Designing a minibinder against a CAAX prenyl protease 2-like protein

How does a small protein grip a helical surface that is mostly greasy but broken up by charges? Nonpolar side chains must fit closely without crowding, and any polar group buried among them needs a partner to replace the water it loses. The target here is a CAAX prenyl protease 2/Lysostaphin resistance protein A-like domain-containing protein from Oxalobacteraceae, and the binder has 69 residues in two helices. All structures and binding effects described here are computed, not measured.

Target sequence: MYAPSAWDGVRLLLLSPLLEETVVRAGLQEWLMRRSSAAVWPALASAAAFSLLHLGSGWQAALAVLAPGLVLAMLYARTRSWRWCALAHSGMNAFAISVCSF

Starting binder: SEEEILKKAMIPQAKDNMKYIDDFYARVQDLEENPDDEDFEEELEELEEEFEERLIYMIIFLIIMQLLQ

The two are predicted to dock like this:
């Protein structure tokens, strides 16, 4: 069993959620919601964009983040808060790290 | 090293993203609350162009960071 380094913890639990949610939710999804009469299409677009950003790590990685991306997109549509989405995102990463510790 | 590049780039970029997002939407709200009929559409268009350019930059940053990890 190993523990992530301090850098891995900061990166996965703080920096990545902040960077990704400011871009995907506050940037893209919010912009689309302001231009759309329905919240569902911006949410689908943001989840798709989030998955596509992970294609650099392989198609399996992009597919693996689709469900979390949809959850975060729905949370953003309801709260309009990228910070709540970043907190939820960080929690999802913390869960994944805990599972990988086995 | 790639790890040091990531450390040196990600922290300031996260701060910049948060600051920009908050500042941008505050500027949009100010524009909407203080309409100057002659200037409103021009100022809105300028904000939209600025945002689109910034969003592209932020997306490219994420793509590069994903590839380095």
């Amino acid at each position: 069993m190993y523990a992530p380094s301090a850098w891995d913890g900061v990166r996965l639990l703080l920096l990545s959620p902040l960077l990704e949610e400011t871009v995907v939710r506050a940037g893209l999804q919010e912009w689309l919601m302001r231009r759309s009469s329905a919240a569902v299409w911006p949410a689908l677009a943001s989840a798709a964009a989030f998955s596509l950003l992970h294609l650099g790590s392989g198609w399996q990685a992009a597919l693996a983040v689709l469900a979390p991306g949809l959850v975060l997109a729905m949370l953003y549509a309801r709260t309009r808060s990228w910070r709540w989405c970043a907190l939820a995102h960080s929690g999802m990463n913390a869960f994944a790290i805990s599972v990988c510790s086995f | 090293s790639e790890e040091e590049i990531l450390k040196k780039a990600m922290i300031p970029q996260a701060k910049d993203n948060m600051k920009y997002i908050d500042d941008f939407y505050a500027r949009v709200q100010d524009l909407e609350e203080n309409p100057d009929d002659e200037d409103f559409e021009e100022e809105l268009e300028e904000l939209e162009e600025e945002f689109e350019e910034r969003l592209i930059y932020m997306i490219i940053f994420l793509i590069i960071m994903q590839l380095l990890q």

Each round makes substitutions in the binder and compares the variant with the template, the best design so far. The starting binder is the first template.

1. Binder F51, in helix 2, packs against target G27 and W31. What does F51H do? Result: The ranking is about level, and the template stays. H51 still touches W31 and hydrogen-bonds to the target backbone at A26 and G27, while binder Y25 trades its bond to A26 for one to target Y76. The polar gains may simply offset lost nonpolar packing.

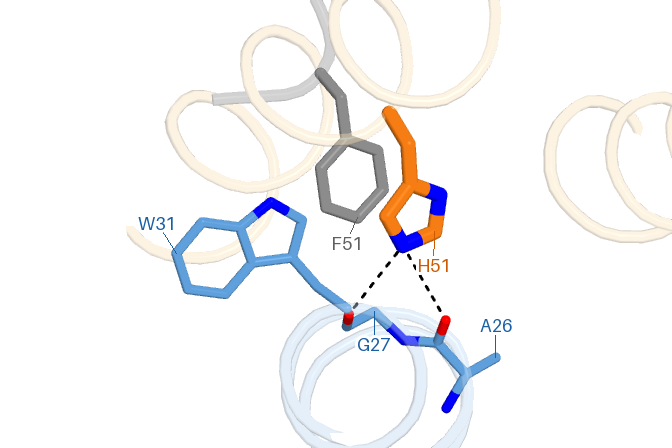
F51H beside target A26, G27 and W31, with the old side chain gray, the new one orange and target residues blue. Here and below, any dashes link polar atoms that lie close in one sampled model; the text counts only contacts that most of the models share.

2. Binder L62, in helix 2, sits among target L19, E20, V23 and L53. How does L62F fare? Result: It ranks far worse, and no reliable binding pose is predicted. A rigid phenyl ring is probably too bulky for the space that leucine fills.

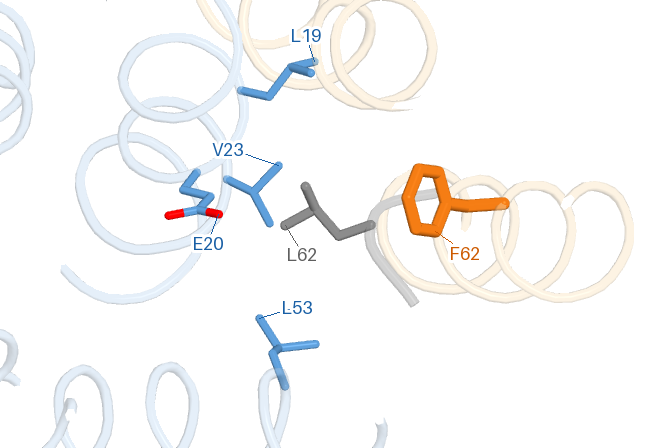
L62F laid onto the template's pose, with target L19, E20, V23 and L53.

3. Binder F24, in helix 1, has no lasting contact with the target. What follows from F24V? Result: The variant ranks far worse, with no dependable placement on the target. Interface contacts do not explain this. The ring may support the binder's own fold, and valine is both smaller and less suited to a helix.

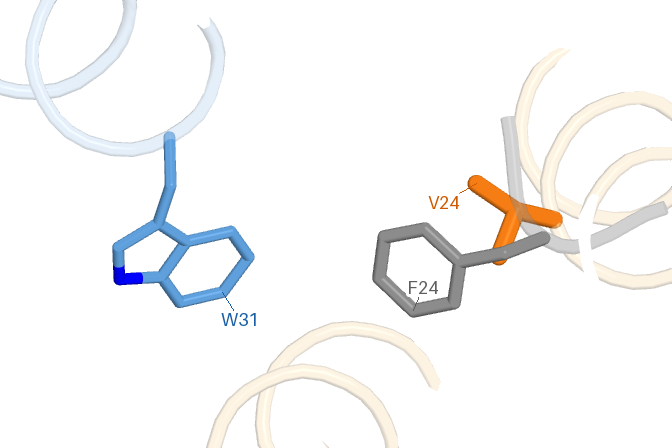
F24V laid onto the template's pose, with target W31.

4. In helix 1, binder K7 lies against target W7, while binder Y25 hydrogen-bonds to the backbone of target A26 and touches E30 and R34. Where does K7Y+Y25F rank? Result: Far worse, and the modelled complex is uncertain. A ring at position 7 might crowd W7, and position 25 loses its hydroxyl, but the two effects cannot be separated.

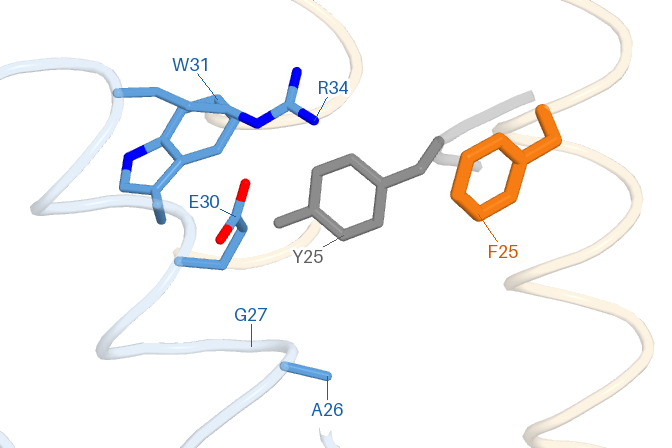
Y25F laid onto the template's pose, with target A26, G27, E30, W31 and R34.

5. In helix 2, binder F51 touches target G27 and W31, and binder L55 touches G27 and L28. What comes of F51M+L55F? Result: This pair ranks far worse. M51 keeps G27 but loses W31, while F55 adds V23 to its neighbours. Losing the aromatic contact with W31 could be costly, as could extra bulk at position 55; neither is tested alone.

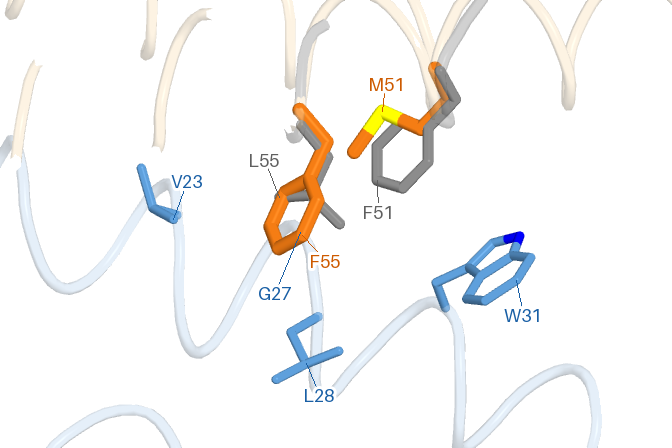
F51M+L55F with target V23, G27, L28 and W31.

6. Binder I59, in helix 2, only grazes target V23 and L53. What is the effect of I59L? Result: The design ranks far worse and has no trustworthy pose. Such light contacts hardly account for that, though moving the side chain's branch point may disturb packing within the binder.

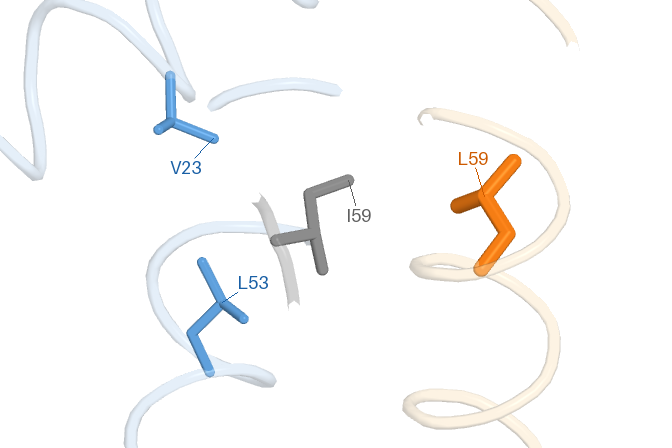
I59L laid onto the template's pose, with target V23 and L53.

7. Binder I11, in helix 1, rests on target L15. How does I11L compare? Result: No convincing complex emerges, and the variant ranks far worse. Isoleucine and leucine are alike in size and greasiness, so shape is the likely issue, although the contacts do not show how.

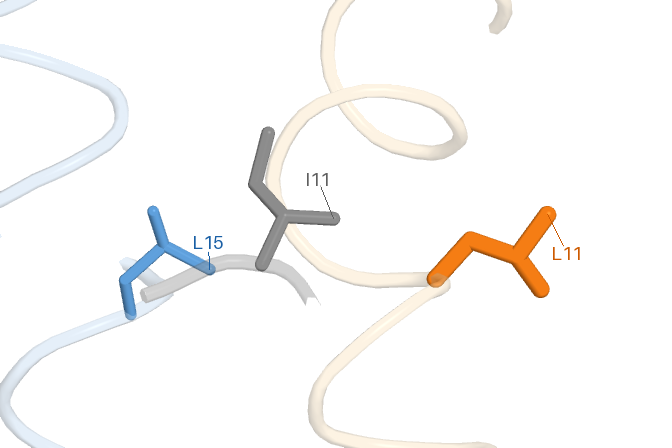
I11L laid onto the template's pose, with target L15.

8. Binder Q69, at the tail of the chain, packs against target R11 and hydrogen-bonds to it. What happens with Q69S? Result: It ranks much the same, so the starting binder remains the template. S69 scarcely reaches R11, and a salt bridge appears between binder E32 and target R34. The terminal hydrogen bond may be worth little, or the new bridge may compensate.

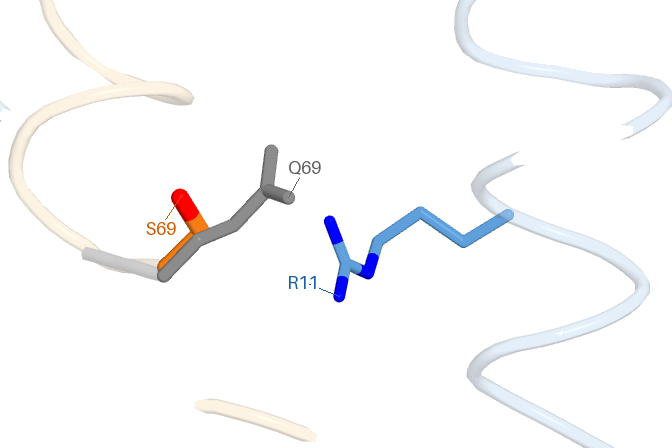
Q69S with target R11.

9. Binder E3, in helix 1, touches target W7, and binder Q66, in helix 2, hydrogen-bonds to target S57. How does E3P+Q66K rank? Result: Better, and it becomes the template. P3 only brushes W7, while K66 forms a salt bridge with target E20 and both packs against and hydrogen-bonds to H54. Pairing with that acid is a plausible source of the gain. Proline can also suit the first turn of a helix, however, so neither substitution can take sole credit.

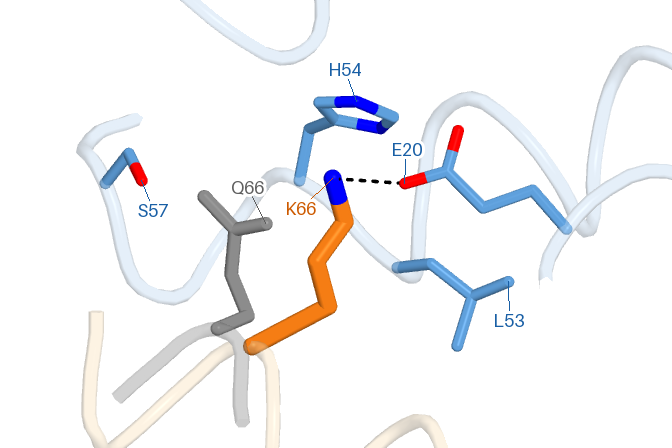
Q66K with target E20, L53, H54 and S57.

10. Binder L62 occupies the helix 2 spot bordered by target L19, E20, V23 and L53. What does L62Q bring? Result: It ranks far worse, leaving the pose unresolved. An amide is probably a poor match for these mostly nonpolar surroundings, even with E20 nearby. Together with round 2, this suggests that both shape and nonpolar character matter here.

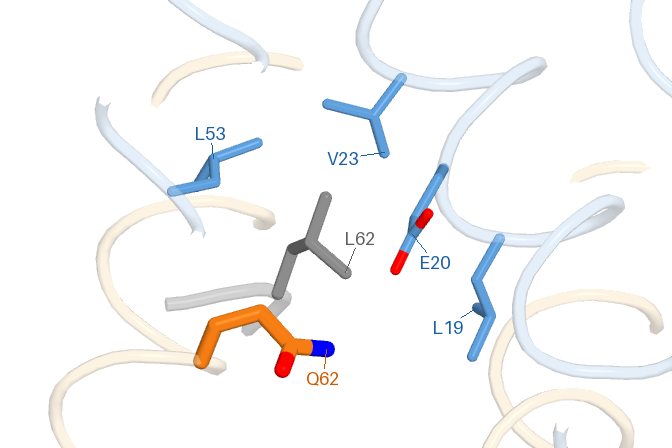
L62Q laid onto the template's pose, with target L19, E20, V23 and L53.

11. Binder Q13, in helix 1, leans on target L19, and binder L55, in helix 2, on G27 and L28. What is the outcome of Q13M+L55A? Result: The pair ranks worse. M13 still touches L19, but A55 has no steady hold on the target. A gap at position 55 is the likelier cause, though the substitutions are not tested separately.

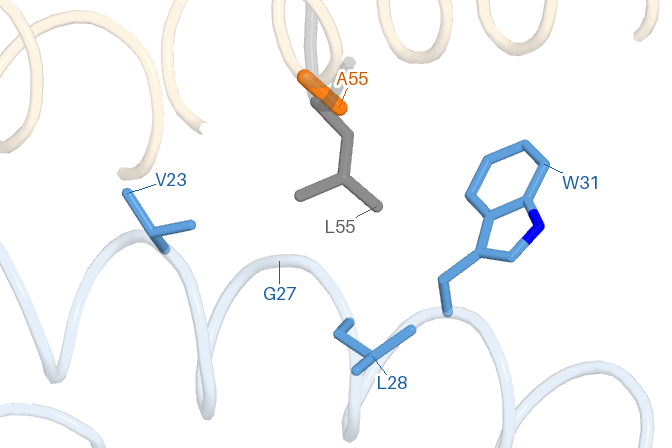
L55A with target V23, G27, L28 and W31.

12. Binder F51 lies over target G27 and W31. How does F51Y turn out? Result: The tyrosine ranks worse. It retains both contacts and hydrogen-bonds to the backbone of A26 and G27. Histidine makes those bonds too, without a gain, so they seem to offer little net benefit. The longer tyrosine may also fit less comfortably.

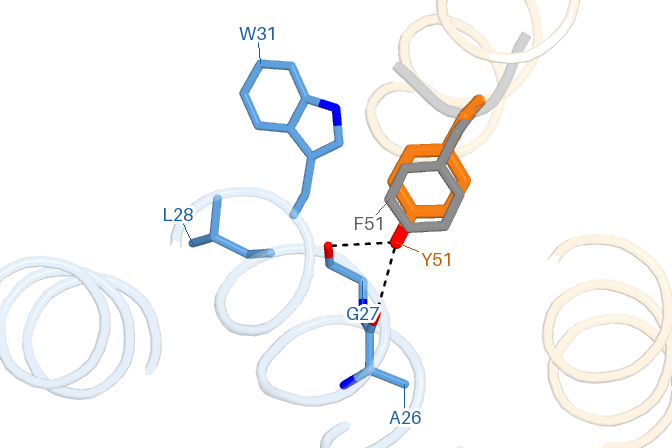
F51Y with target A26, G27, L28 and W31.

13. Binder Y25, in helix 1, hydrogen-bonds to the backbone of target A26 and packs against E30 and R34. Where does Y25N place? Result: It ranks better and is carried forward with E3P+Q66K. N25 makes no persistent target contact, but binder L55 now also reaches target W31. Removing the ring may let helix 2 settle more closely. This also makes the lost hydroxyl a less persuasive explanation for round 4.

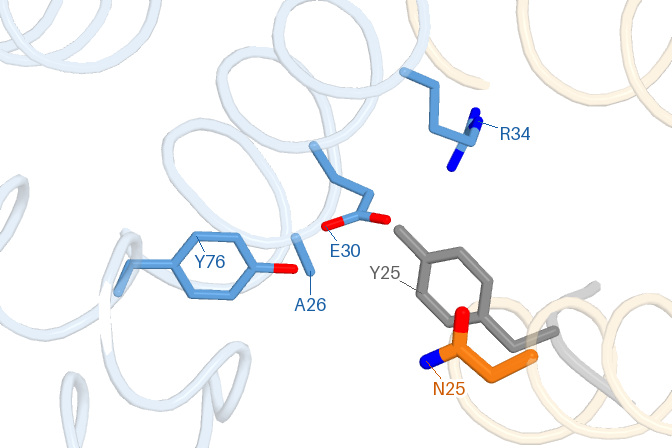
Y25N with target A26, E30, R34 and Y76.

14. Binder I21, in helix 1, packs against target A26. What does I21V do to the ranking? Result: There is little change, and the template is kept. V21 still touches A26, while binder D22 gains a hydrogen bond to target W82 and binder V28 meets R34. The missing methyl group appears dispensable.

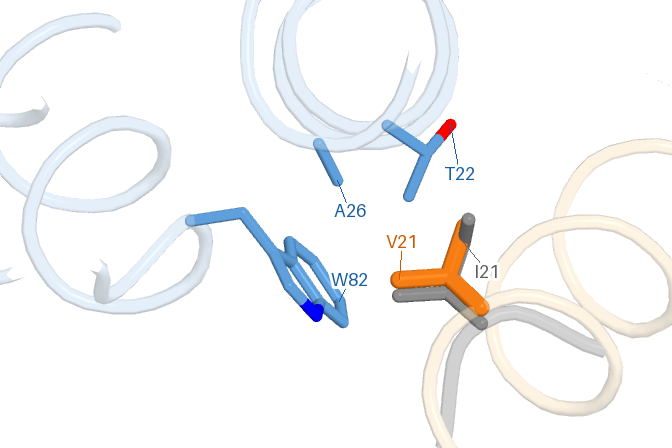
I21V with target T22, A26 and W82.

15. The template still has I21 against target A26. How does I21M perform? Result: It roughly ties with the template and is not adopted. M21 touches T22 as well as A26, and binder M58 picks up contact with target V23. Position 21 seems to accept nonpolar side chains of several shapes without rewarding extra reach.

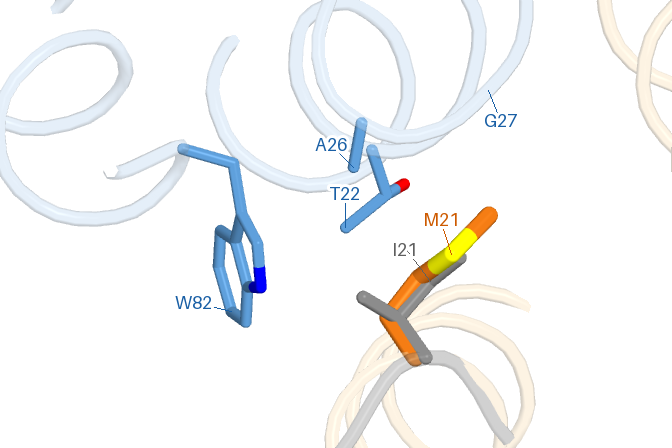
I21M with target T22, A26, G27 and W82.

16. Binder K7, near the start of helix 1, lies along target W7. What comes of K7A? Result: This variant ranks better and takes over as the template. A7 keeps the contact with W7, and new packing joins binder P3 to target S5, binder E4 to W7, and binder L6 to R11. A small, helix-favoring residue probably lets this end of the helix approach more closely, which would also fit crowding by tyrosine in round 4.

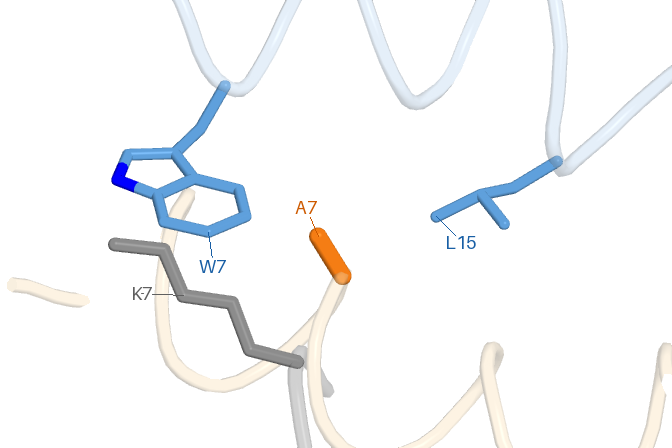
K7A with target W7 and L15.

17. Binder N17, in helix 1, packs against and hydrogen-bonds to target T22, and binder F51, in helix 2, covers G27 and W31. How does N17Y+F51T compare? Result: It ranks worse, so the template stands. Y17 touches T22 and V23 without the hydrogen bond, and T51 hardly meets W31. Binder M58 gains contact with V23, but binder P3, Q13 and I59 lose theirs with S5, L19 and V23, respectively. Either substitution could be responsible.

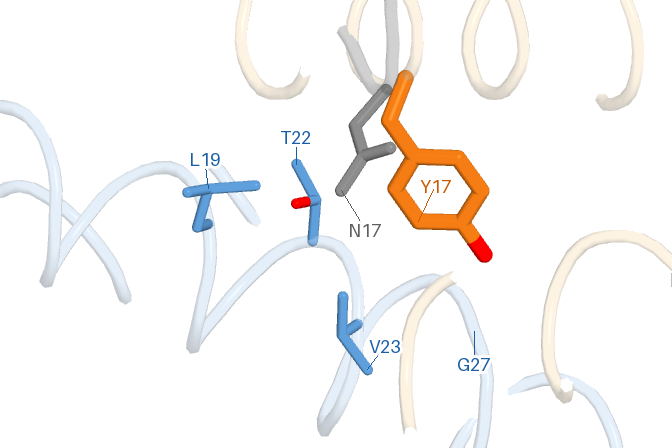
N17Y with target L19, T22, V23 and G27.

The best design is the template from round 16, carrying E3P+K7A+Y25N+Q66K. It ranks far better than the starting binder, and its predicted interface is well defined.

Final binder: SEPEILAKAMIPQAKDNMKYIDDFNARVQDLEENPDDEDFEEELEELEEEFEERLIYMIIFLIIMKLLQ

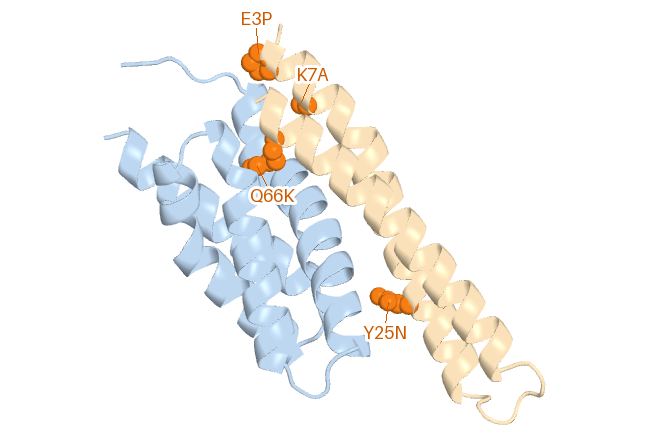
The whole final complex, with the target pale blue, the binder pale orange and side chains that differ from the start shown as orange spheres.

What does this target want from a binder? The predictions favor closely fitted nonpolar side chains along its helical face. In helix 1, binder M10, I11, A14 and M18 cover target L15, L18 and L19. In helix 2, binder F51 and L55 cover G27, L28 and W31, while I59, F61 and L62 meet L19, V23 and L53. The models prefer isoleucine to leucine at 11 and 59, and leucine to phenylalanine or glutamine at 62. Phenylalanine or histidine serves at 51, and position 21 accepts isoleucine, valine or methionine.

Around that core, the favored design pairs polar groups: binder K66 with target E20 and H54, binder N17 with T22, binder D22 with R83, and binder E48 and E52 with R35. Of these, only positions 17 and 66 are varied, each alongside another substitution, so their individual worth is uncertain. Alanine at 7 and asparagine at 25 both do better than the larger residues they replace.

The predictions argue against tyrosine at 51, against swapping F24 for valine despite its lack of steady target contact, and, more tentatively, against either shrinking or enlarging L55. They favor a snug overall fit over added hydrogen bonds for their own sake.